Client: How does an antibody grip a site where exposed aromatic rings and glycines lie on strands, with charged residues and a helix alongside? My target is a HicB family protein from Tannerella.

Target sequence: MTQIEIILERSKDFWWAYSTNVEGINGGGETEEAARREVLQCIELQKELGNLSAHETYKPVFHYAAVELCAY

Starting antibody Fv: VH: QITLKESGPTLVKPTQTLTLTCTFSGFSLSDGRILLSWIRQPPGKALEWLALIFGAGFILNNPSLKSRLTVTKDTSKNQVVLTMTNMDPVDTATYYCARGGFYSGPDYWGQGTLVTVSS VL: DIQMTQSPSSLSTSVGDRVTITCRASQGIDNELAWYQQKPGKAPKLLIYEASKLQSGVASRFSGSGSGTDFTFTISSLQPEDVATYFCQQYYSPRLTFGQGTKLEIK

Modelled complex:
């Protein structure tokens, strides 16, 4: 089982989701739930495209980004 | 060195489909918090955001144009492709691709490509 | 949809003068605002981000201030090479929107 580390980050009225250990795993949405859903769909798409093994089990692990004032 | 360059036709007839390619280097869309946007500017007018792509496949389109726009990427070629259907003379503009992030507007821009829609 | 209203639409002034351009957002955008310079036939160049932070490599005569809905861009002493169009842009929403621009000329 391979863990996919995913950061959830709020930028005001939008949520971004991105993996720190697996390239190409990204998502976003106007709600946290939508961003989570987009990332999970992104994982399935990468399996369909052959960039991830279609037969391997991947465990998404979500973390919230640290909040920084005036961050770049 | 971060660079972006737009390529595609400079003249398109009304009703035709425009396809533009942004070729970039010096960064990867897989590097997390990077956004690549398509933005256009009609001659003498304000810039208009068209779409962005985040990562492998998250795409957000301008709702006023959403039925006409498709954005795809080829990670192996560091390319993002904009397709815009049913072109009209009002779509005449310089088309840019640009890189930004969650907390900054676009900071690196391509040189732009002027697309003229005319009979 | 966040509208950006910029004023003035054009400005003609003298080398050495202080230039002030304002931008108003249709809703609060905290400090998520950028200012760009665009010369004819060129891509926009980012000058100011986070309403007041100077982009690397940009002259210190450029500055920005404001938060919420009202923002100001200032050139402390206009130089000949500053002839351009200037515009604001919000990135509070990923649906980016831009001001209409201010054409700056030298008398």
């Amino acid at each position: 089982m391979t863990q996919i580390e995913i950061i959830l980050e709020r930028s005001k009225d939008f949520w971004w989701a991105y993996s720190t250990n697996v390239e190409g795993i990204n998502g976003g949405g106007e709600t946290e739930e939508a961003a989570r859903r987009e990332v999970l769909q992104c994982i399935e798409l990468q399996k369909e495209l052959g960039n991830l093994s279609a037969h391997e089990t991947y465990k998404p692990v979500f973390h919230y980004a640290a909040v920084e004032l005036c961050a770049y | 060195q971060i660079t972006l360059k737009e390529s595609g036709p400079t003249l398109v007839k009304p009703t035709q489909t425009l396809t533009l390619t942004c070729t970039f280097s010096g960064f990867s869309l897989s590097d997390g918090r990077i956004l690549l946007s398509w933005i256009r500017q009609p001659p003498g007018k304000a810039l208009e955001w068209l779409a962005l792509i985040f990562g492998a496949g998250f795409i957000l389109n301008n709702p006023s144009l959403k039925s006409r726009l498709t954005v795809t990427k080829d990670t192996s070629k560091n390319q993002v492709v904009l397709t815009m259907t049913n072109m009209d003379p009002v779509d005449t503009a310089t088309y840019y691709c640009a890189r930004g992030g969650f907390y900054s507007g676009p900071d690196y821009w391509g040189q732009g490509t002027l697309v003229t829609v005319s009979s | 949809d966040i509208q950006m209203t910029q004023s003035p639409s054009s400005l003609s002034t003298s080398v050495g003068d202080r230039v002030t351009i304002t931008c108003r957002a249709s809703q609060g955008i905290d400090n998520e605002l950028a200012w760009y310079q665009q010369k004819p036939g060129k891509a926009p160049k980012l000058l100011i981000y986070e309403a007041s932070k100077l982009q690397s490599g940009v002259a210190s005569r450029f500055s920005g201030s404001g938060s919420g809905t009202d923002f100001t861009f200032t050139i402390s002493s206009l130089q000949p090479e500053d002839v351009a169009t200037y515009f604001c842009q919000q990135y509070y929403s990923p649906r980016l929107t831009f001001g209409q621009g201010t054409k700056l000329e030298i008398k």

Consultant: It has to cover nonpolar surface while giving nearby charges either partners or access to water. All structures and binding effects here are predicted; none are measured. Numbering is sequential along each chain, with H: for heavy, L: for light and no prefix for the target.

Client: For the first round, tell me what H:F54M does to affinity.

Consultant: Lowers it, by prediction. In CDR-H2, H:F54 rests against W16, Y18 and N26. The methionine variant has no reliable modelled placement, so I can only infer that a flexible chain suits this aromatic patch less than a ring does.

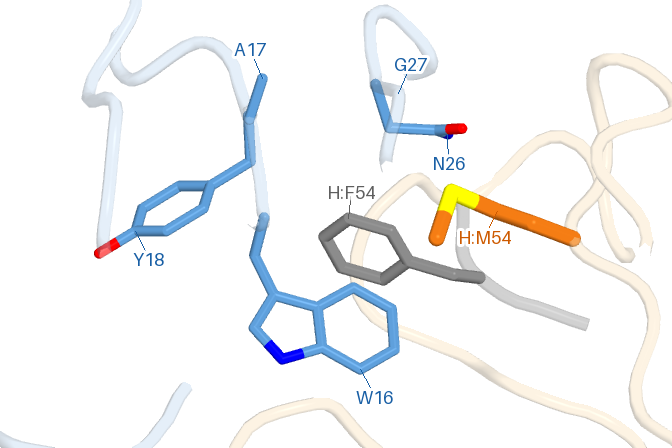
H:F54M near W16, Y18 and N26, with the old side chain gray, the new one orange and target residues blue. Only one of the repeated predictions is pictured each time, with dashes for its possible hydrogen bonds; some don't hold up in repeat predictions, and the text doesn't count them.

Client: Does H:F58Q with L:R95Y gain or lose affinity compared with the parent sequence, our best so far?

Consultant: It loses a great deal of predicted affinity. H:F58 covers F14, W16, G27, G28 and E38, while L:R95 forms a salt bridge with E30. A broad ring and a charge disappear together, and the variant's position is uncertain, so neither takes the blame alone.

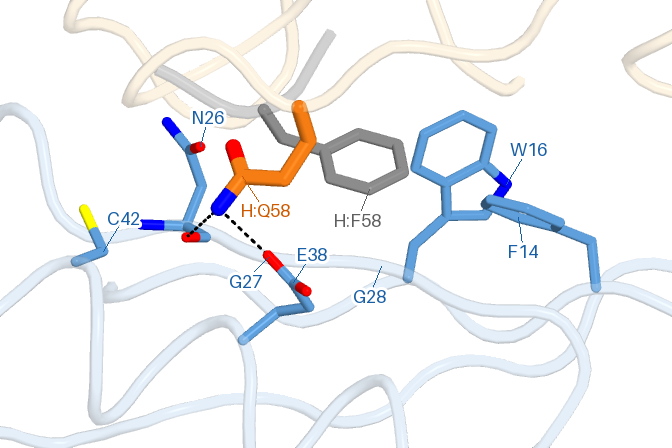
H:F58Q with target F14, W16, G27, G28 and E38.

Client: Give me a call on L:Y91D: keep, cut, or indifferent?

Consultant: Keep; predicted binding improves greatly. The CDR-L3 tyrosine has no steady target contact, whereas aspartate makes a backbone hydrogen bond with K12. H:Y103 gains one with K12 too, although L:D30 loses its salt bridge there. A small acid plausibly accommodates this lysine better than a bulky ring. This becomes the parent sequence.

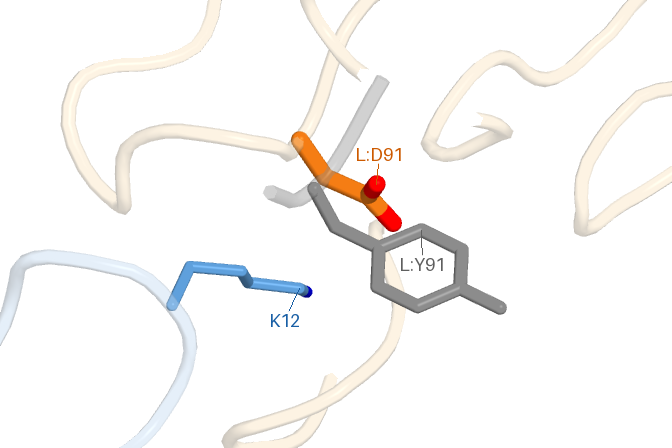
L:Y91D beside target K12.

Client: How does H:F54M fare on this new parent sequence?

Consultant: It fares far worse in the prediction. Methionine still reaches W16 and N26 but misses Y18, while H:R33 shifts its packing from E9 to Y18. That suggests the phenyl ring matters because it spans both target aromatics.

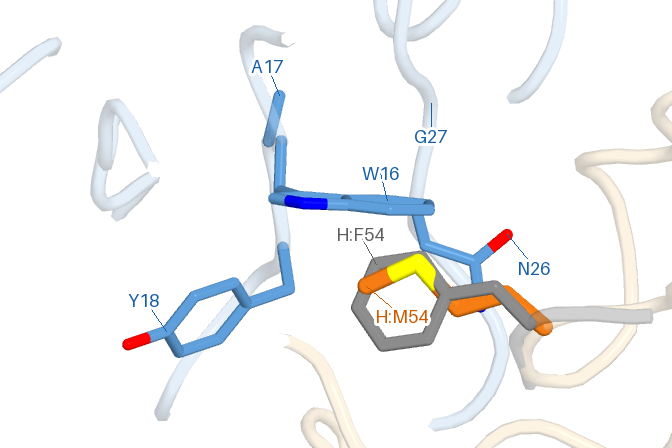
H:F54M among target W16, Y18 and N26.

Client: Tell me what H:L35A with H:S104R does to affinity.

Consultant: Lowers it sharply, as modelled. In the parent sequence, H:L35 touches W16 and H:S104 lies against Y72. Alanine may leave a gap beside the tryptophan, and arginine may crowd its surroundings, but there is no dependable structure to check either idea.

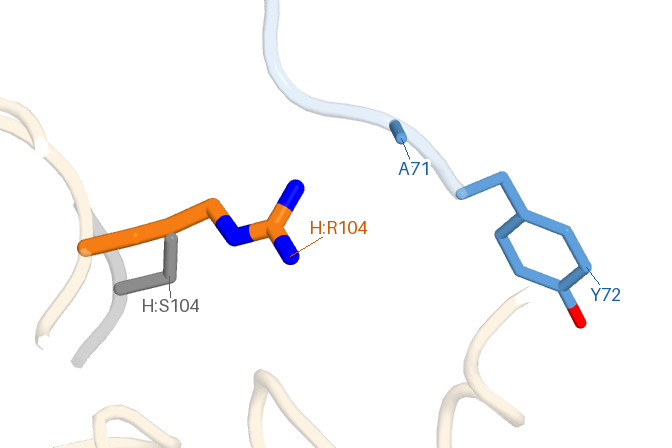
H:S104R near target A71 and Y72.

Client: Explain whether H:F102I with L:P94R gains or loses affinity.

Consultant: It is predicted to lose heavily. H:F102 in CDR-H3 contacts E9, W16 and Y18 and has a backbone hydrogen bond to S11; L:P94 sits against F14 and W16. The variant cannot be placed with confidence. Removing a ring or bringing charge onto this aromatic surface could each be costly.

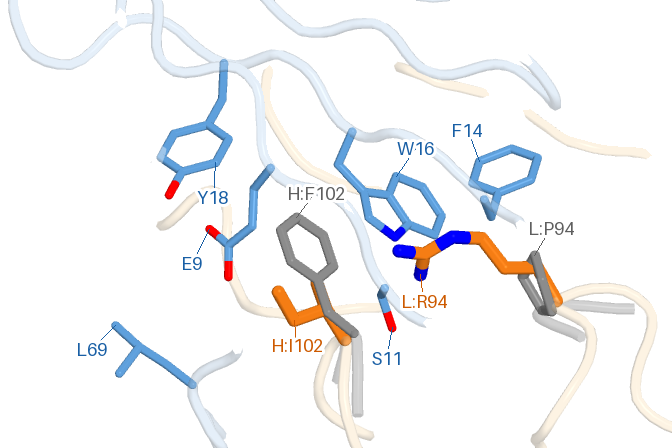
H:F102I and L:P94R laid onto the parent sequence's pose, near E9, F14, W16 and Y18.

Client: Keep, cut, or indifferent on H:R33T with H:F102W?

Consultant: Cut; expected binding is much worse. H:R33 in CDR-H1 makes a salt bridge with E9 and a hydrogen bond to Y18. Threonine lacks its charge and reach, while tryptophan needs more room than H:F102. How this variant sits is unresolved, so both explanations are tentative.

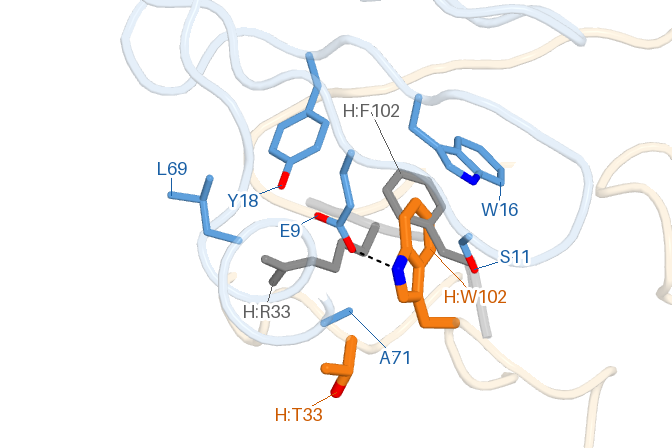
H:R33T and H:F102W with target E9, S11, W16 and Y18.

Client: How does H:F102V with L:P94M fare?

Consultant: Far worse, by prediction, and without a trustworthy bound arrangement. Both original residues touch W16, and both replacements remain nonpolar. Greasiness alone therefore seems insufficient: the flat phenyl ring, the rigid proline or both may supply a necessary shape.

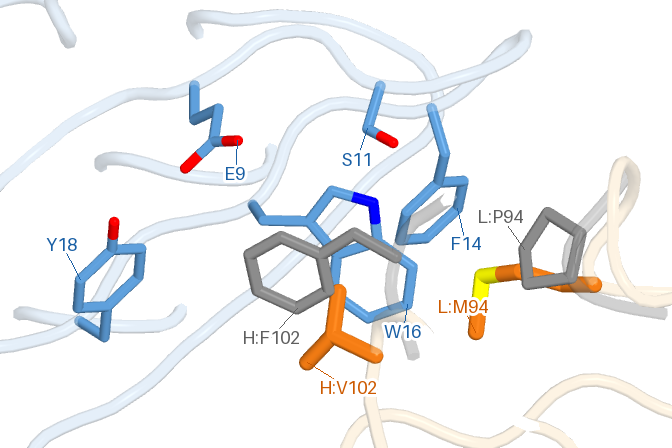
H:F102V and L:P94M near target F14, W16 and Y18.

Client: What does H:I34W with H:D107T do to affinity?

Consultant: Lowers the computed affinity. Neither residue at H:34 holds a steady target contact, and threonine gives up the contact H:D107 makes with Y72, although H:R33 gains packing against Y18. The cost could come from that lost contact or from fitting tryptophan within the antibody.

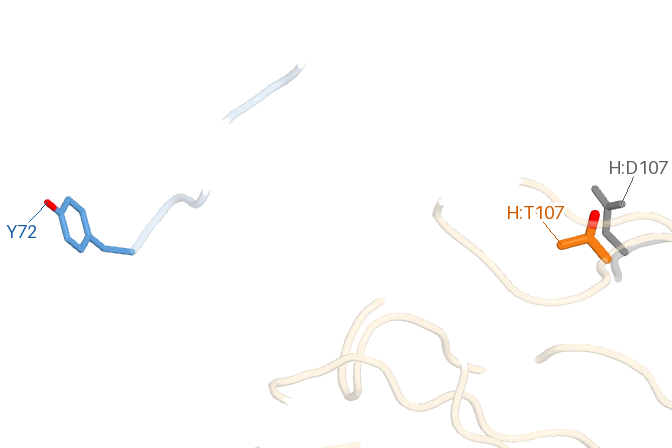
H:D107T beside target Y72.

Client: Does H:G55K gain or lose affinity against the parent sequence?

Consultant: It loses much of its predicted affinity. H:G55 only grazes N26, and the lysine variant has no settled placement, so contacts explain little. Glycine may permit a CDR-H2 turn or a close approach that a side chain hinders.

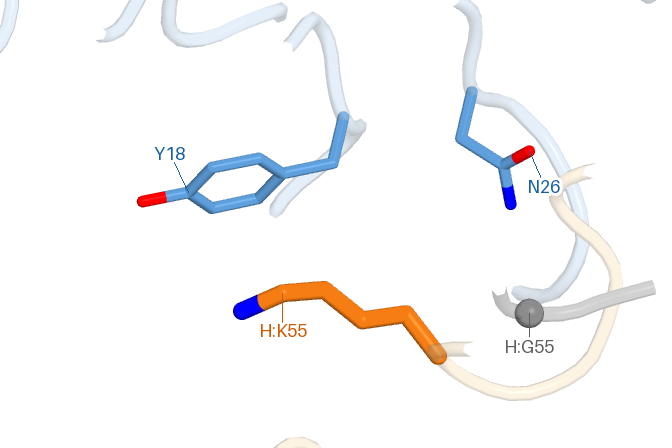
H:G55K near target Y18 and N26.

Client: Your call on H:F102V with H:S104F: keep, cut, or indifferent?

Consultant: Cut; modelled binding worsens greatly. Valine removes the ring lying against W16 and Y18, while phenylalanine adds bulk where serine meets Y72. The resulting geometry is uncertain, but a ring added elsewhere in CDR-H3 apparently offers no substitute.

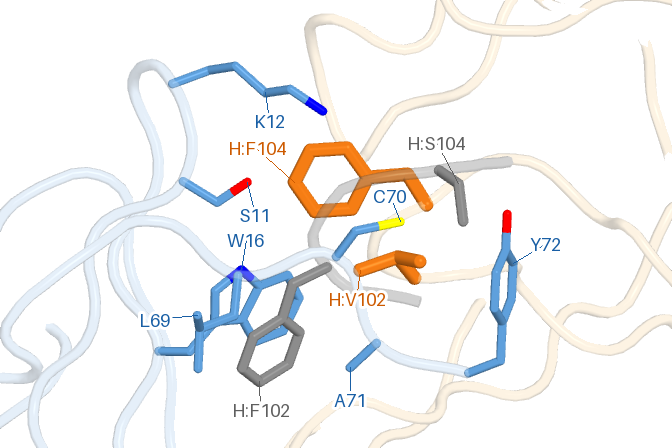
H:F102V and H:S104F laid onto the parent sequence's pose, near S11, K12, W16 and Y72.

Client: How does H:G32P with H:G105P fare in this round?

Consultant: It fares better in the prediction, and both changes enter the parent sequence. Neither position steadily touches the target before or after, and H:Y103 loses its backbone hydrogen bond to K12, so contacts do not explain the gain. Proline restricts the backbone and might steady CDR-H1 or CDR-H3 in a binding shape.

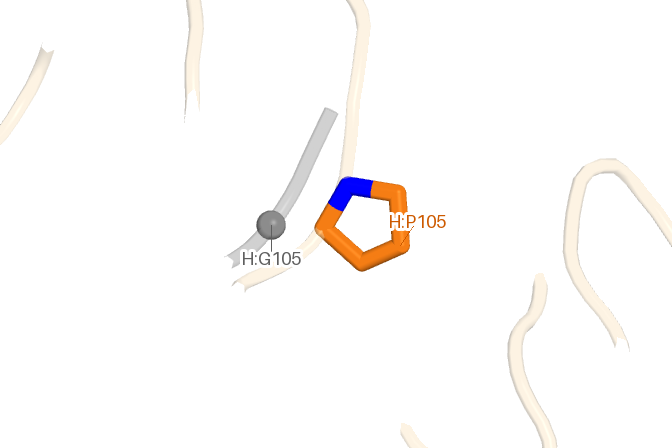
H:G105P, with no target residue close enough to draw.

Client: Tell me what H:F54H with H:F102Y does to affinity.

Consultant: Lowers it, as computed. Tyrosine preserves the contacts of H:F102, but histidine at H:54 keeps only W16, letting go of Y18 and N26. Elsewhere, H:P32 meets Y18 and H:F58 leaves E38. The smaller, more polar histidine is a plausible cause, though the pairing prevents a firm assignment.

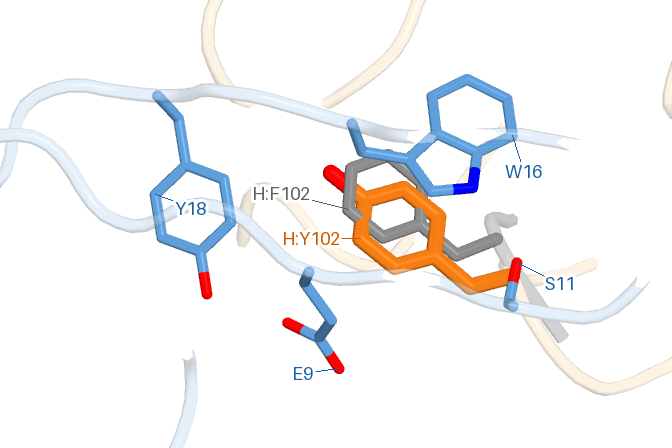
H:F102Y with target E9, S11, W16 and Y18.

Client: Explain whether H:G55T with H:F58L gains or loses affinity.

Consultant: It loses by a wide predicted margin, with no convincing bound structure. Threonine adds a branched side chain where glycine skims N26. Leucine removes the flat face that H:F58 lays over G27 and G28, whose lack of side chains lets a ring approach the backbone. Either could spoil the fit.

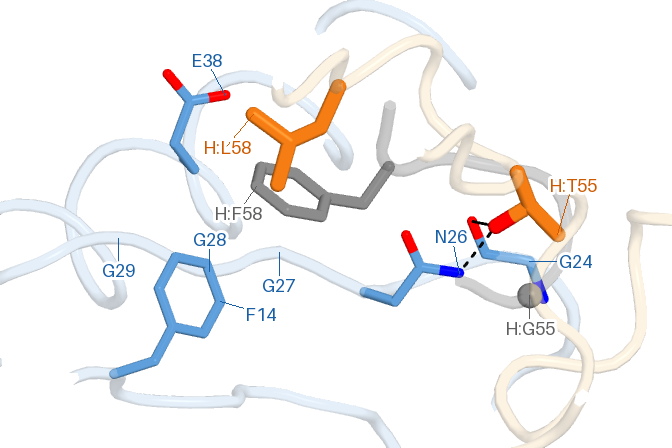
H:G55T and H:F58L near target N26, G27, G28 and E38.

Client: Keep, cut, or indifferent on H:L52F with H:F58W?

Consultant: Cut; predicted binding worsens. H:52 touches W16 with either side chain. Tryptophan at H:58 hydrogen bonds to E38 but loses W16. Among other shifts, H:F54 trades Y18 for G27, while H:P32 and H:R33 pick up Y18. The added bulk seems to rearrange the aromatic cluster unfavorably.

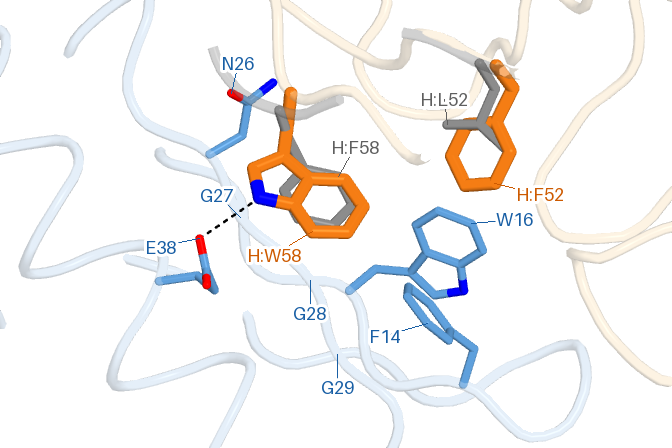
H:L52F and H:F58W with target F14, W16, G27 and E38.

Client: Could you describe how H:G57L with L:R95Y fares?

Consultant: It fares better, as modelled, and both changes carry forward. H:G57 merely brushes G24 and N26, whereas leucine reaches C42, L45, Q46 and L49 on the helix. Tyrosine at L:95 gives up the E30 salt bridge and only skims F14 and E30. K12 gains H:L35 and H:G101 as partners but loses L:E32, and H:A56 loses its hydrogen bond to N26. The new, largely nonpolar helix contact may outweigh these losses, though neither change is tested alone.

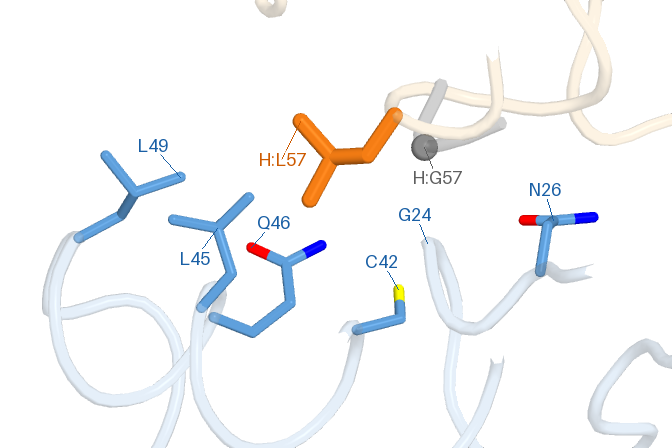
H:G57L with target C42, L45, Q46 and L49.

Client: What does H:G55Q with H:F102W do to affinity?

Consultant: Lowers it greatly, by prediction. Glutamine makes only glancing contact with Y18, I25 and N26. Tryptophan retains E9, W16, Y18 and the backbone bond to S11, but loses packing against S11. H:S30 also releases E23, while L:E32 regains K12. Extra bulk at either position may displace the loops.

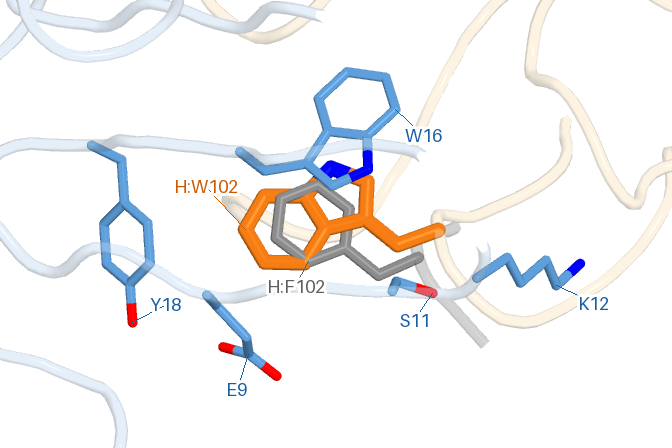
H:F102W near target E9, S11, K12, W16 and Y18.

Client: Does H:F58H gain or lose affinity compared with the parent sequence?

Consultant: It suffers a large predicted loss. Histidine hydrogen bonds to E38 and the N26 backbone, but abandons F14, W16 and G28, and H:F54 slips off Y18. As a lone change, it suggests that broad nonpolar coverage here is worth more than added hydrogen bonds.

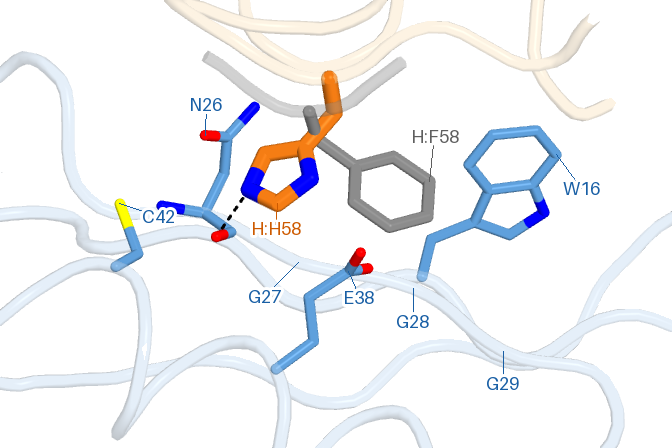
H:F58H with target W16, N26, G27, G28 and E38.

Client: Which design ranks best overall?

Consultant: The one carrying H:G32P, H:G57L, H:G105P, L:Y91D and L:R95Y. It is predicted to bind far better than the start, with a confidently modelled interface.

Its sequence: VH: QITLKESGPTLVKPTQTLTLTCTFSGFSLSDPRILLSWIRQPPGKALEWLALIFGALFILNNPSLKSRLTVTKDTSKNQVVLTMTNMDPVDTATYYCARGGFYSPPDYWGQGTLVTVSS VL: DIQMTQSPSSLSTSVGDRVTITCRASQGIDNELAWYQQKPGKAPKLLIYEASKLQSGVASRFSGSGSGTDFTFTISSLQPEDVATYFCQQDYSPYLTFGQGTKLEIK

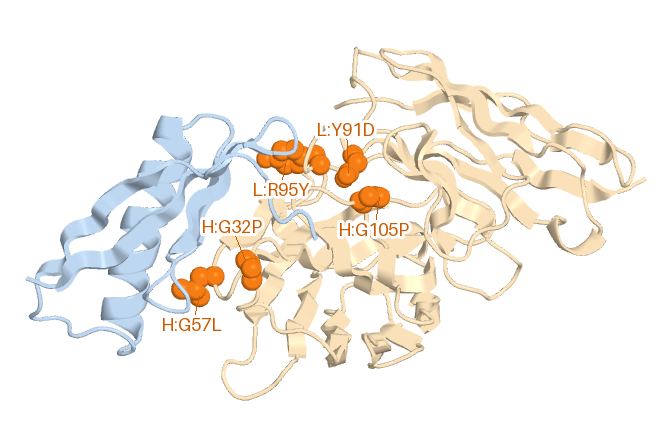
The whole final complex, with the target pale blue, the binder pale orange and side chains that differ from the start as orange spheres.

Client: So what does this target want from a binder?

Consultant: The predictions favor phenylalanines at H:54, H:58 and H:102, covering W16, Y18 and the glycine stretch, with H:L35 and L:P94 alongside. Support is most direct for H:54 and H:58, since H:102 changes only in pairs. Around that core, they favor a small acid at L:91, which forms a salt bridge with K12 in the best design, and arginine at H:33 facing E9. Paired changes also support leucine at H:57 against the helix, accompanied by tyrosine at L:95, and prolines at H:32 and H:105.

They argue against replacing H:G55, swapping the core rings for aliphatic, more polar or larger side chains, and trading coverage of W16 for hydrogen bonds.